A nanobody against pyridoxamine 5'-phosphate oxidase

We start with a nanobody of 117 residues, modelled with all three of its CDR loops against pyridoxamine 5'-phosphate oxidase from a Chloroflexota bacterium. Everything said here about structure and binding comes from computation, with nothing measured. Residues are numbered sequentially along each chain shown, with no antibody numbering scheme.

The target sequence, possibly one domain of the enzyme: MNVISTEAQKRLETEQNIWMGSVRPDGRPHLAPIWFVWEAGKIYVSTDPKSVKAHNIQSNPRVVMALESGLKPVICEGSAETVSAPWPEEIIAAFLKKYEWDITKEEQYNQLIAITPDRWLVW

The starting nanobody: QVQLQESGGGLVQPGGSLRLSCAASGSISSAYKVGWYRQAPGKQREPVAISTYSGTLRYAEPVKGRFTISRDNAQNKVYLQMNSLKPEDTAVYYCWLQLPPNGGESWGQGTQVTVSS

A model of the two together, with the target as the first chain:
Amino acid sequence: MNVISTEAQKRLETEQNIWMGSVRPDGRPHLAPIWFVWEAGKIYVSTDPKSVKAHNIQSNPRVVMALESGLKPVICEGSAETVSAPWPEEIIAAFLKKYEWDITKEEQYNQLIAITPDRWLVW
Amino acid sequence: QVQLQESGGGLVQPGGSLRLSCAASGSISSAYKVGWYRQAPGKQREPVAISTYSGTLRYAEPVKGRFTISRDNAQNKVYLQMNSLKPEDTAVYYCWLQLPPNGGESWGQGTQVTVSS
């Protein structure tokens, strides 16, 4: 796995949204923006278990994550998996710090997904 | 998408009070920030009062002590009580909220508040 720059890591820490690409069971792509945190070398999102992206990763865990800028792209190819409760305290704290969002109290967007990066495309 | 509709604006004399109401077309209990913005003629839209997920209330400095934001999650309504109104408060007031999972914003159409003798 290639290493991302300090600048790219700072952007992952501070930028509000990441685009999450996933694959439907029929092969059609899906793309949606989502709040995320960058912790311990992984991207975490919390989403609705009934959402298209949550459904997609059950049959195909391959995802692509991209920050918003097309001028200075940060793109991550990786694998998604659902994180079982109880969730790590550092992830809960990261969402609270970044978004003032207590994901442990969330009734709708309560599926925590970890994305493990396999490859970075940056330039 | 949650739709927002404001009411309660109008013409009021300096020192008067108004209560703005914002009705949401769906649940606001999952909203992580709700609030009121205003835009005076020739100025940029600015935040007035925001209620955060944690229950923290944030007010713009010119309105502190005079305006109070509240919400009623059961009725899907957000309110702005405006007391001791001044001509400088004249603006279009917009209801606003921000939703997970991507911070998507919803805005009302705005309601005019005019403070004039």

The nanobody's CDR3 lies on an aromatic patch. Its P100 rests against the target's W35, W101 and Y109. Its P101 touches the target's I34 and Y109 and makes a backbone-to-backbone hydrogen bond with W35. Next comes N102, which sits against the target's P33 and forms backbone hydrogen bonds to N17 and W35. From CDR1, Y32 leans on both target tryptophans, and from CDR2, R58 forms a salt bridge with the target's E100. Every edit is to the nanobody, and each variant is built on the running best and compared with it.

We begin in CDR1 with S30Y, which is predicted to bind far worse. The serine only grazes the target's E106 and Q108, and with tyrosine there the complex has no reliable placement. A large ring may not fit at this polar edge.

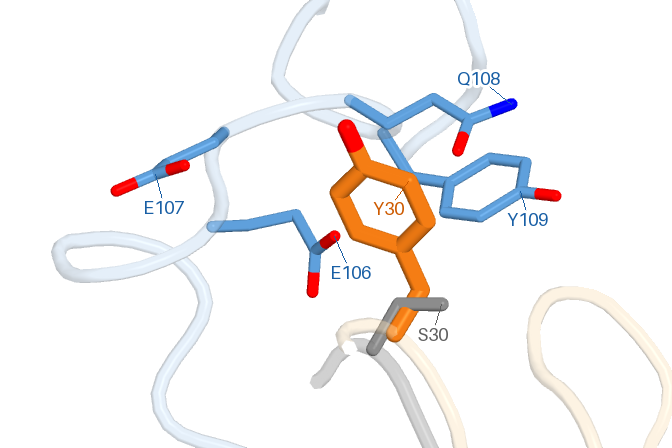
S30Y near the target's E106, Q108 and Y109, with the old side chain in gray, the new one in orange and target residues in blue. Dashes in these pictures mark polar contacts in a single prediction; the description keeps to bonds found in a majority of the models.

With Y53A/P100F, predicted affinity falls sharply. Y53 in CDR2 has only glancing contact with the target's E100, W101, D102 and K105, whereas P100 is settled among the aromatics. The variant's binding geometry is uncertain, and we cannot divide the blame between the edits.

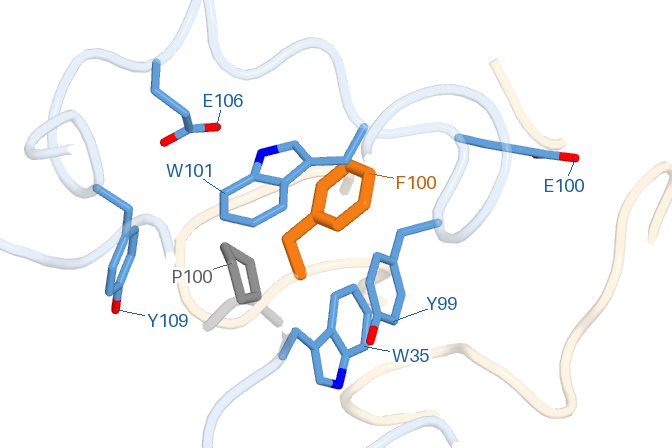
P100F among the target's W35, W101 and Y109.

Now take P100Y alone. The modelled interaction gets much weaker, and no dependable pose emerges. An aromatic ring might seem a natural partner for the target's W35, W101 and Y109, but proline is compact and restrains the backbone, and tyrosine probably sacrifices both advantages.

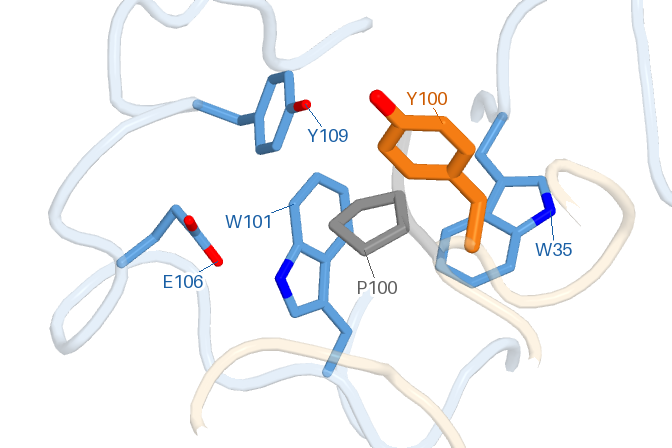
P100Y, laid onto the earlier design's pose, with the target's W35, W101 and Y109.

K33N/N102Y is expected to be a weaker binder. It removes a CDR1 positive charge that lies just within reach of the target's E100, and puts a bulky ring where CDR3 hydrogen-bonds to the target's N17 and W35. Either change could matter, and the pose is too uncertain to tell us which.

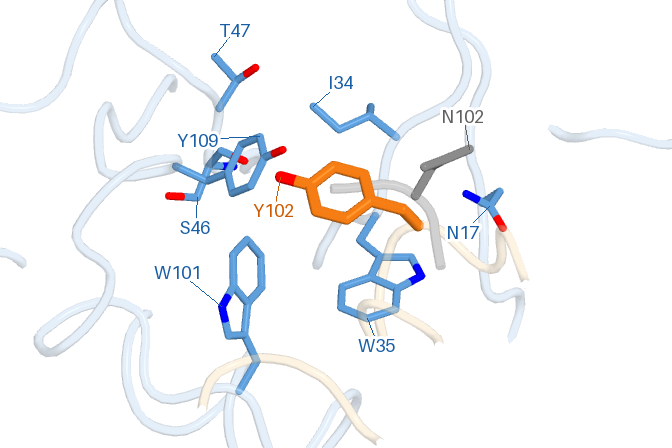
N102Y, laid onto the earlier design's pose, near the target's N17, I34 and W35.

Y32R leaves predicted affinity about where it was. Tyrosine lies against the target's W35 and W101. Arginine keeps W35, trades W101 for Y99, and hydrogen-bonds to the Y99 backbone. The exchange looks roughly even, suggesting that this position does not need an aromatic ring. We keep the starting design.

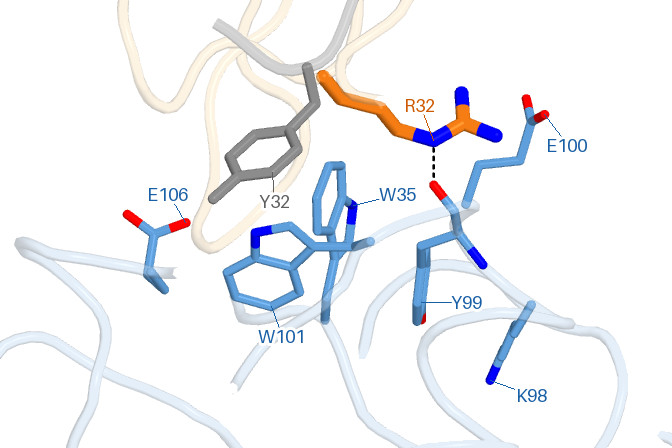
Y32R beside the target's W35, Y99 and W101.

G103A, in CDR3, is predicted to bind much worse. The glycine hardly meets the target, just brushing W35, yet one added methyl group leaves the nanobody without a convincing placement. Glycine can adopt backbone angles that other residues find costly, and the loop may rely on that.

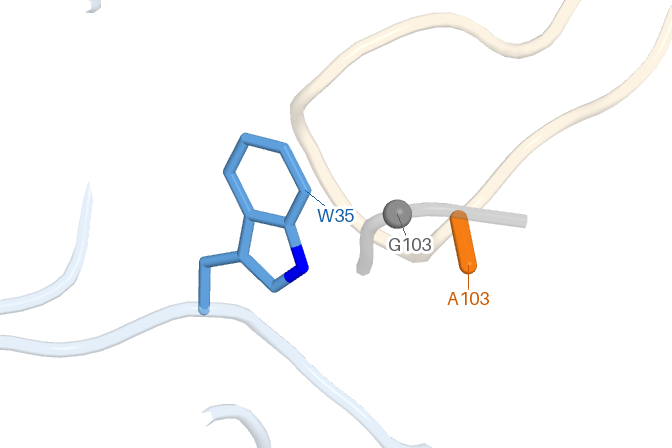
G103A next to the target's W35.

With Y32I/Y53H, the modelled interaction gets stronger. Isoleucine keeps the tyrosine's contacts with the target's W35 and W101, while the histidine settles against W101, D102 and K105, which Y53 only skimmed. Elsewhere on the nanobody, S30 now rests on the target's Y109, K33 forms a salt bridge with E100, and Q98 lies against W35. Two smaller side chains may let the loops seat more closely, though neither edit can take the credit alone. Both are carried forward in the new running best.

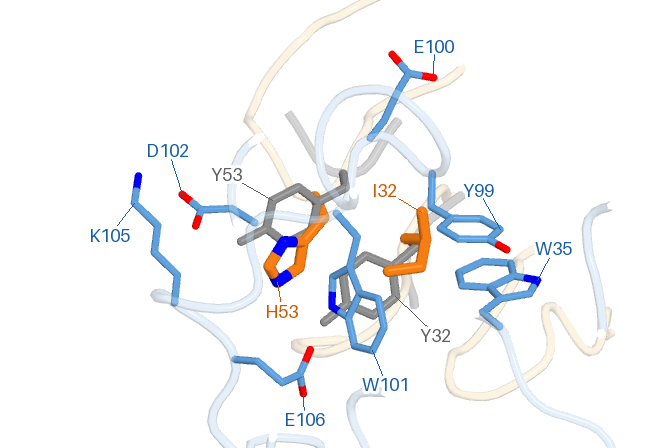
Y32I and Y53H with the target's W35, W101, D102 and K105.

Next is S30G/G103A, and predicted affinity drops steeply. In the running best, S30 hydrogen-bonds to the target's E106 as well as touching Y109, and glycine has no hydroxyl to offer. The variant has no trustworthy pose, but G103A was very damaging by itself earlier, so we learn little about S30G.

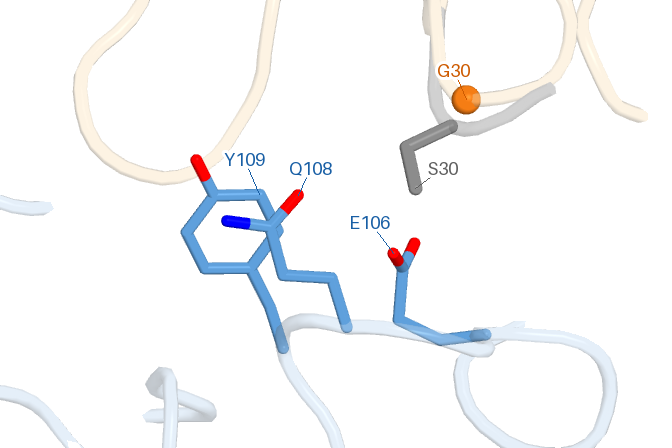
S30G near the target's E106, Q108 and Y109.

Q98V, in CDR3, is predicted to bind about as well as the running best. Glutamine and valine both lie against the target's W35, so the contact apparently needs no amide group. The glutamine stays.

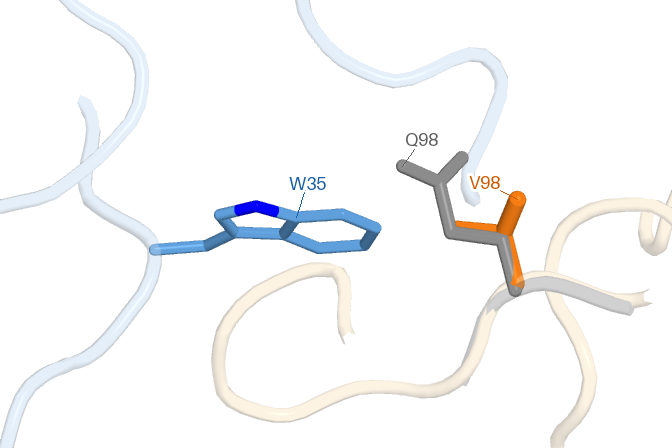
Q98V beside the target's W35.

One position along, L99M is expected to be a stronger binder. Leucine has a faint contact with the target's W35, and methionine an equally faint one with Y109. These contacts do not explain the gain, although a flexible, unbranched side chain might suit the loop's own packing. M99 joins the running best.

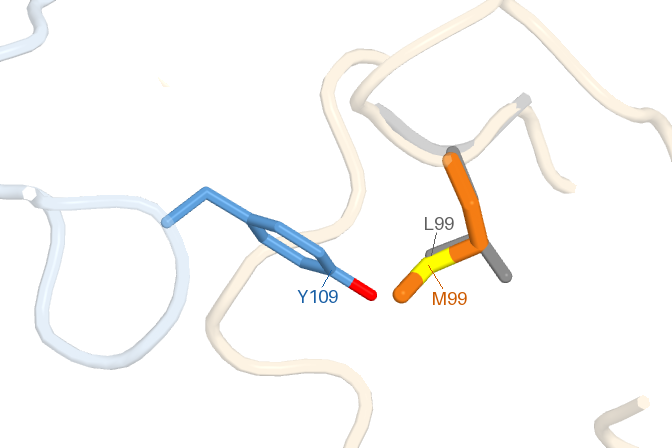
L99M near the target's Y109.

With G103K, the modelled interaction gets far weaker. Here we do have a pose to inspect. Where glycine brushed the target's W35, lysine brushes Y109, and the losses fall on neighbouring residues. The nanobody's Q98 leaves W35, and its P101 loses both the backbone hydrogen bond with W35 and the contact with Y109. A side chain at 103 seems to disturb how the rest of CDR3 lies.

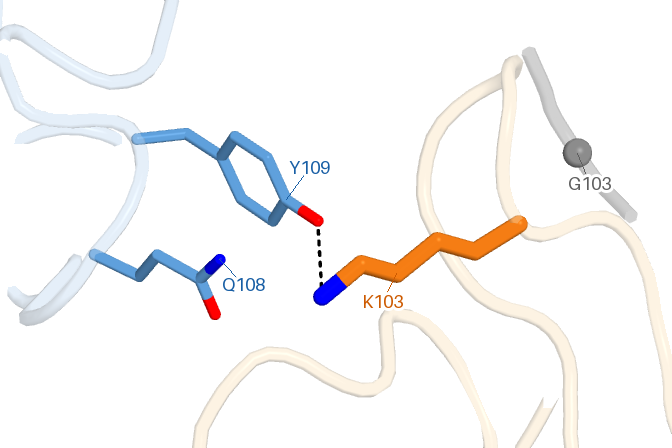
G103K near the target's Q108 and Y109, with the old binder laid onto the new pose.

T52S/P100I is predicted to bind worse. In CDR2, the new S52 sits closer against the target's E100, and S54 gains contact and a backbone hydrogen bond with that same glutamate. Isoleucine preserves the proline's contacts with the target's W101 and Y109, adding a backbone hydrogen bond to Y109. But the nanobody's P101 loses I34, and its N102 loses the hydrogen bond to N17. Those CDR3 losses may outweigh the gains, though the two edits cannot be separated.

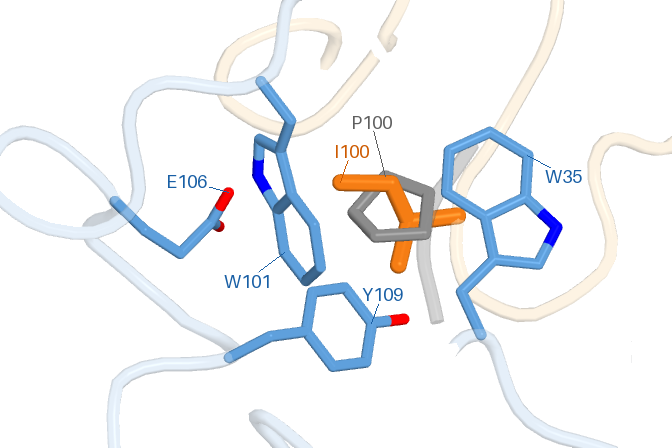
P100I among the target's W35, W101 and Y109.

For I32F/P101W, predicted affinity falls a long way. Both edits enlarge residues already in close contact, I32 with the target's tryptophans and P101 with its I34 and Y109, and the resulting pose is unreliable. Since position 32 has accommodated tyrosine, crowding at 101 is the likelier cause, but this variant does not isolate it.

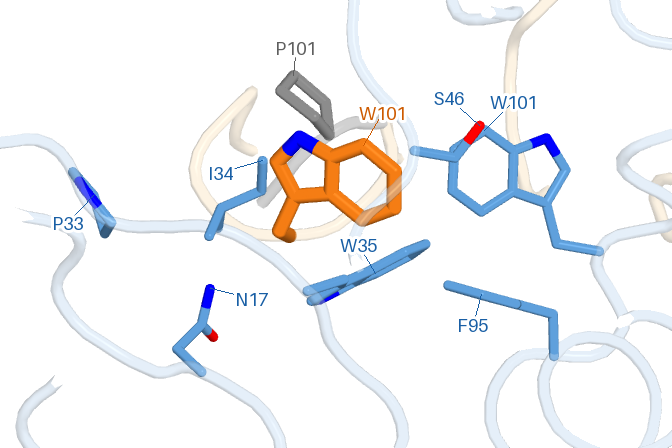
P101W, laid onto the earlier design's pose, near the target's P33, I34 and W35.

S29T leaves the modelled interaction essentially unchanged. Serine and threonine alike only skim the target's E107, so the extra methyl group seems to have little to do at this edge of CDR1. We keep the serine.

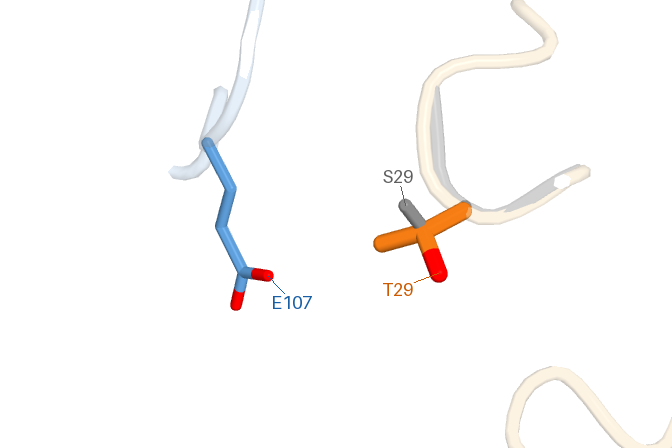
S29T near the target's E107.

P101L is expected to be a weaker binder. Leucine keeps the contacts with the target's I34 and Y109, and both it and the nanobody's P100 now press on W35. However, the backbone hydrogen bond from position 101 to W35 disappears, N102 loses its bonds to the target's N17 and W35, and Q98 comes away from W35. The proline probably holds the backbone in position for those bonds, and added hydrophobic contact does not make up for them.

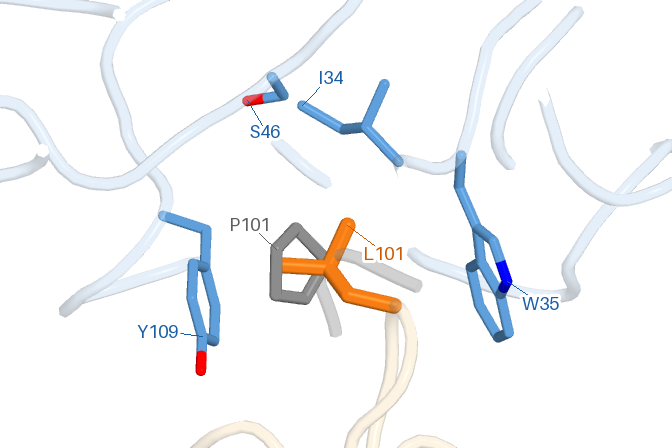
P101L with the target's I34, W35 and Y109.

With S54L, in CDR2, predicted affinity rises. Serine scarcely reaches the target's L96 and E100, whereas leucine lies against both, plausibly covering the helical L96 and the nonpolar stem of the glutamate. The nanobody's H53 also gains a hydrogen bond to the E100 backbone. There is a price, as H53 no longer nestles against the target's D102, and S30 gives up its bond to E106 and its contact with Y109. On balance the trade is favorable, and L54 enters the running best.

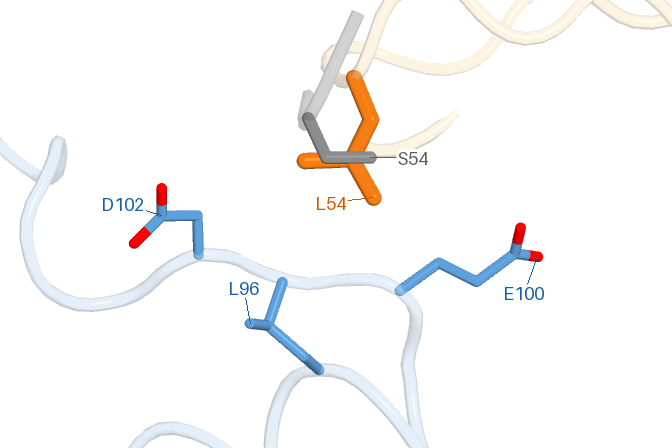
S54L with the target's L96, E100 and D102.

G103V is predicted to bind far worse. The glycine's light touch on the target's W35 gives way to a complex with no well-defined placement. Alanine, lysine and valine differ widely in size and chemistry, so their shared result suggests that the loop needs glycine's backbone freedom, or has no room for a side chain.

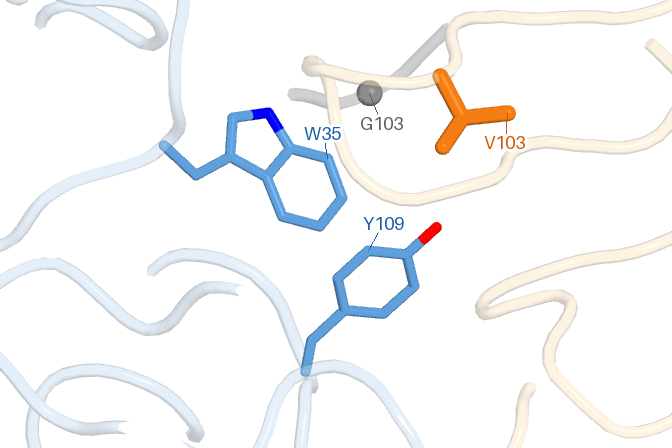
G103V, laid onto the earlier design's pose, near the target's W35 and Y109.

The best design overall carries Y32I/Y53H/S54L/L99M. It is predicted to bind far better than the starting nanobody, and its interface is modelled with confidence.

Its sequence: QVQLQESGGGLVQPGGSLRLSCAASGSISSAIKVGWYRQAPGKQREPVAISTHLGTLRYAEPVKGRFTISRDNAQNKVYLQMNSLKPEDTAVYYCWLQMPPNGGESWGQGTQVTVSS

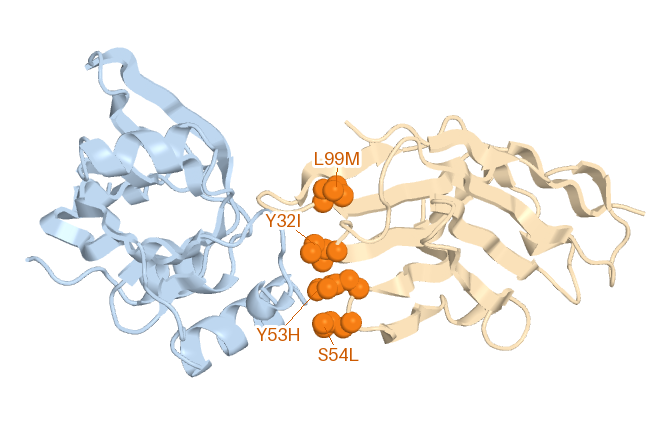
The whole final complex, with the target in pale blue, the nanobody in pale orange and the side chains that differ from the start as orange spheres.

So what does this target want from a binder? On its aromatic patch of W35, W101 and Y109, the predictions favor compact side chains on a well-shaped CDR3. That means proline at nanobody positions 100 and 101, N102 with its backbone hydrogen bonds to the target's N17 and W35, and glycine at 103. Methionine is preferred to leucine at 99, for reasons the contacts leave open. Isoleucine at 32 covers both target tryptophans and is favored together with histidine at 53, which rests on the target's W101 and hydrogen-bonds to the backbone at E100 and D102.

Around the target's E100, the favored design keeps positive charge at K33 and R58 for salt bridges, and adds a hydrophobic leucine at 54 that also reaches the target's L96. There is some latitude for threonine at nanobody position 29, valine at 98 and, in the starting design, arginine at 32.

The predictions argue against tyrosine at nanobody positions 30 and 100, against replacing either CDR3 proline, and against every side chain tried at 103. Above all, they disfavor gaining contact at the expense of the backbone hydrogen bonds that tie CDR3 to the target's N17 and W35.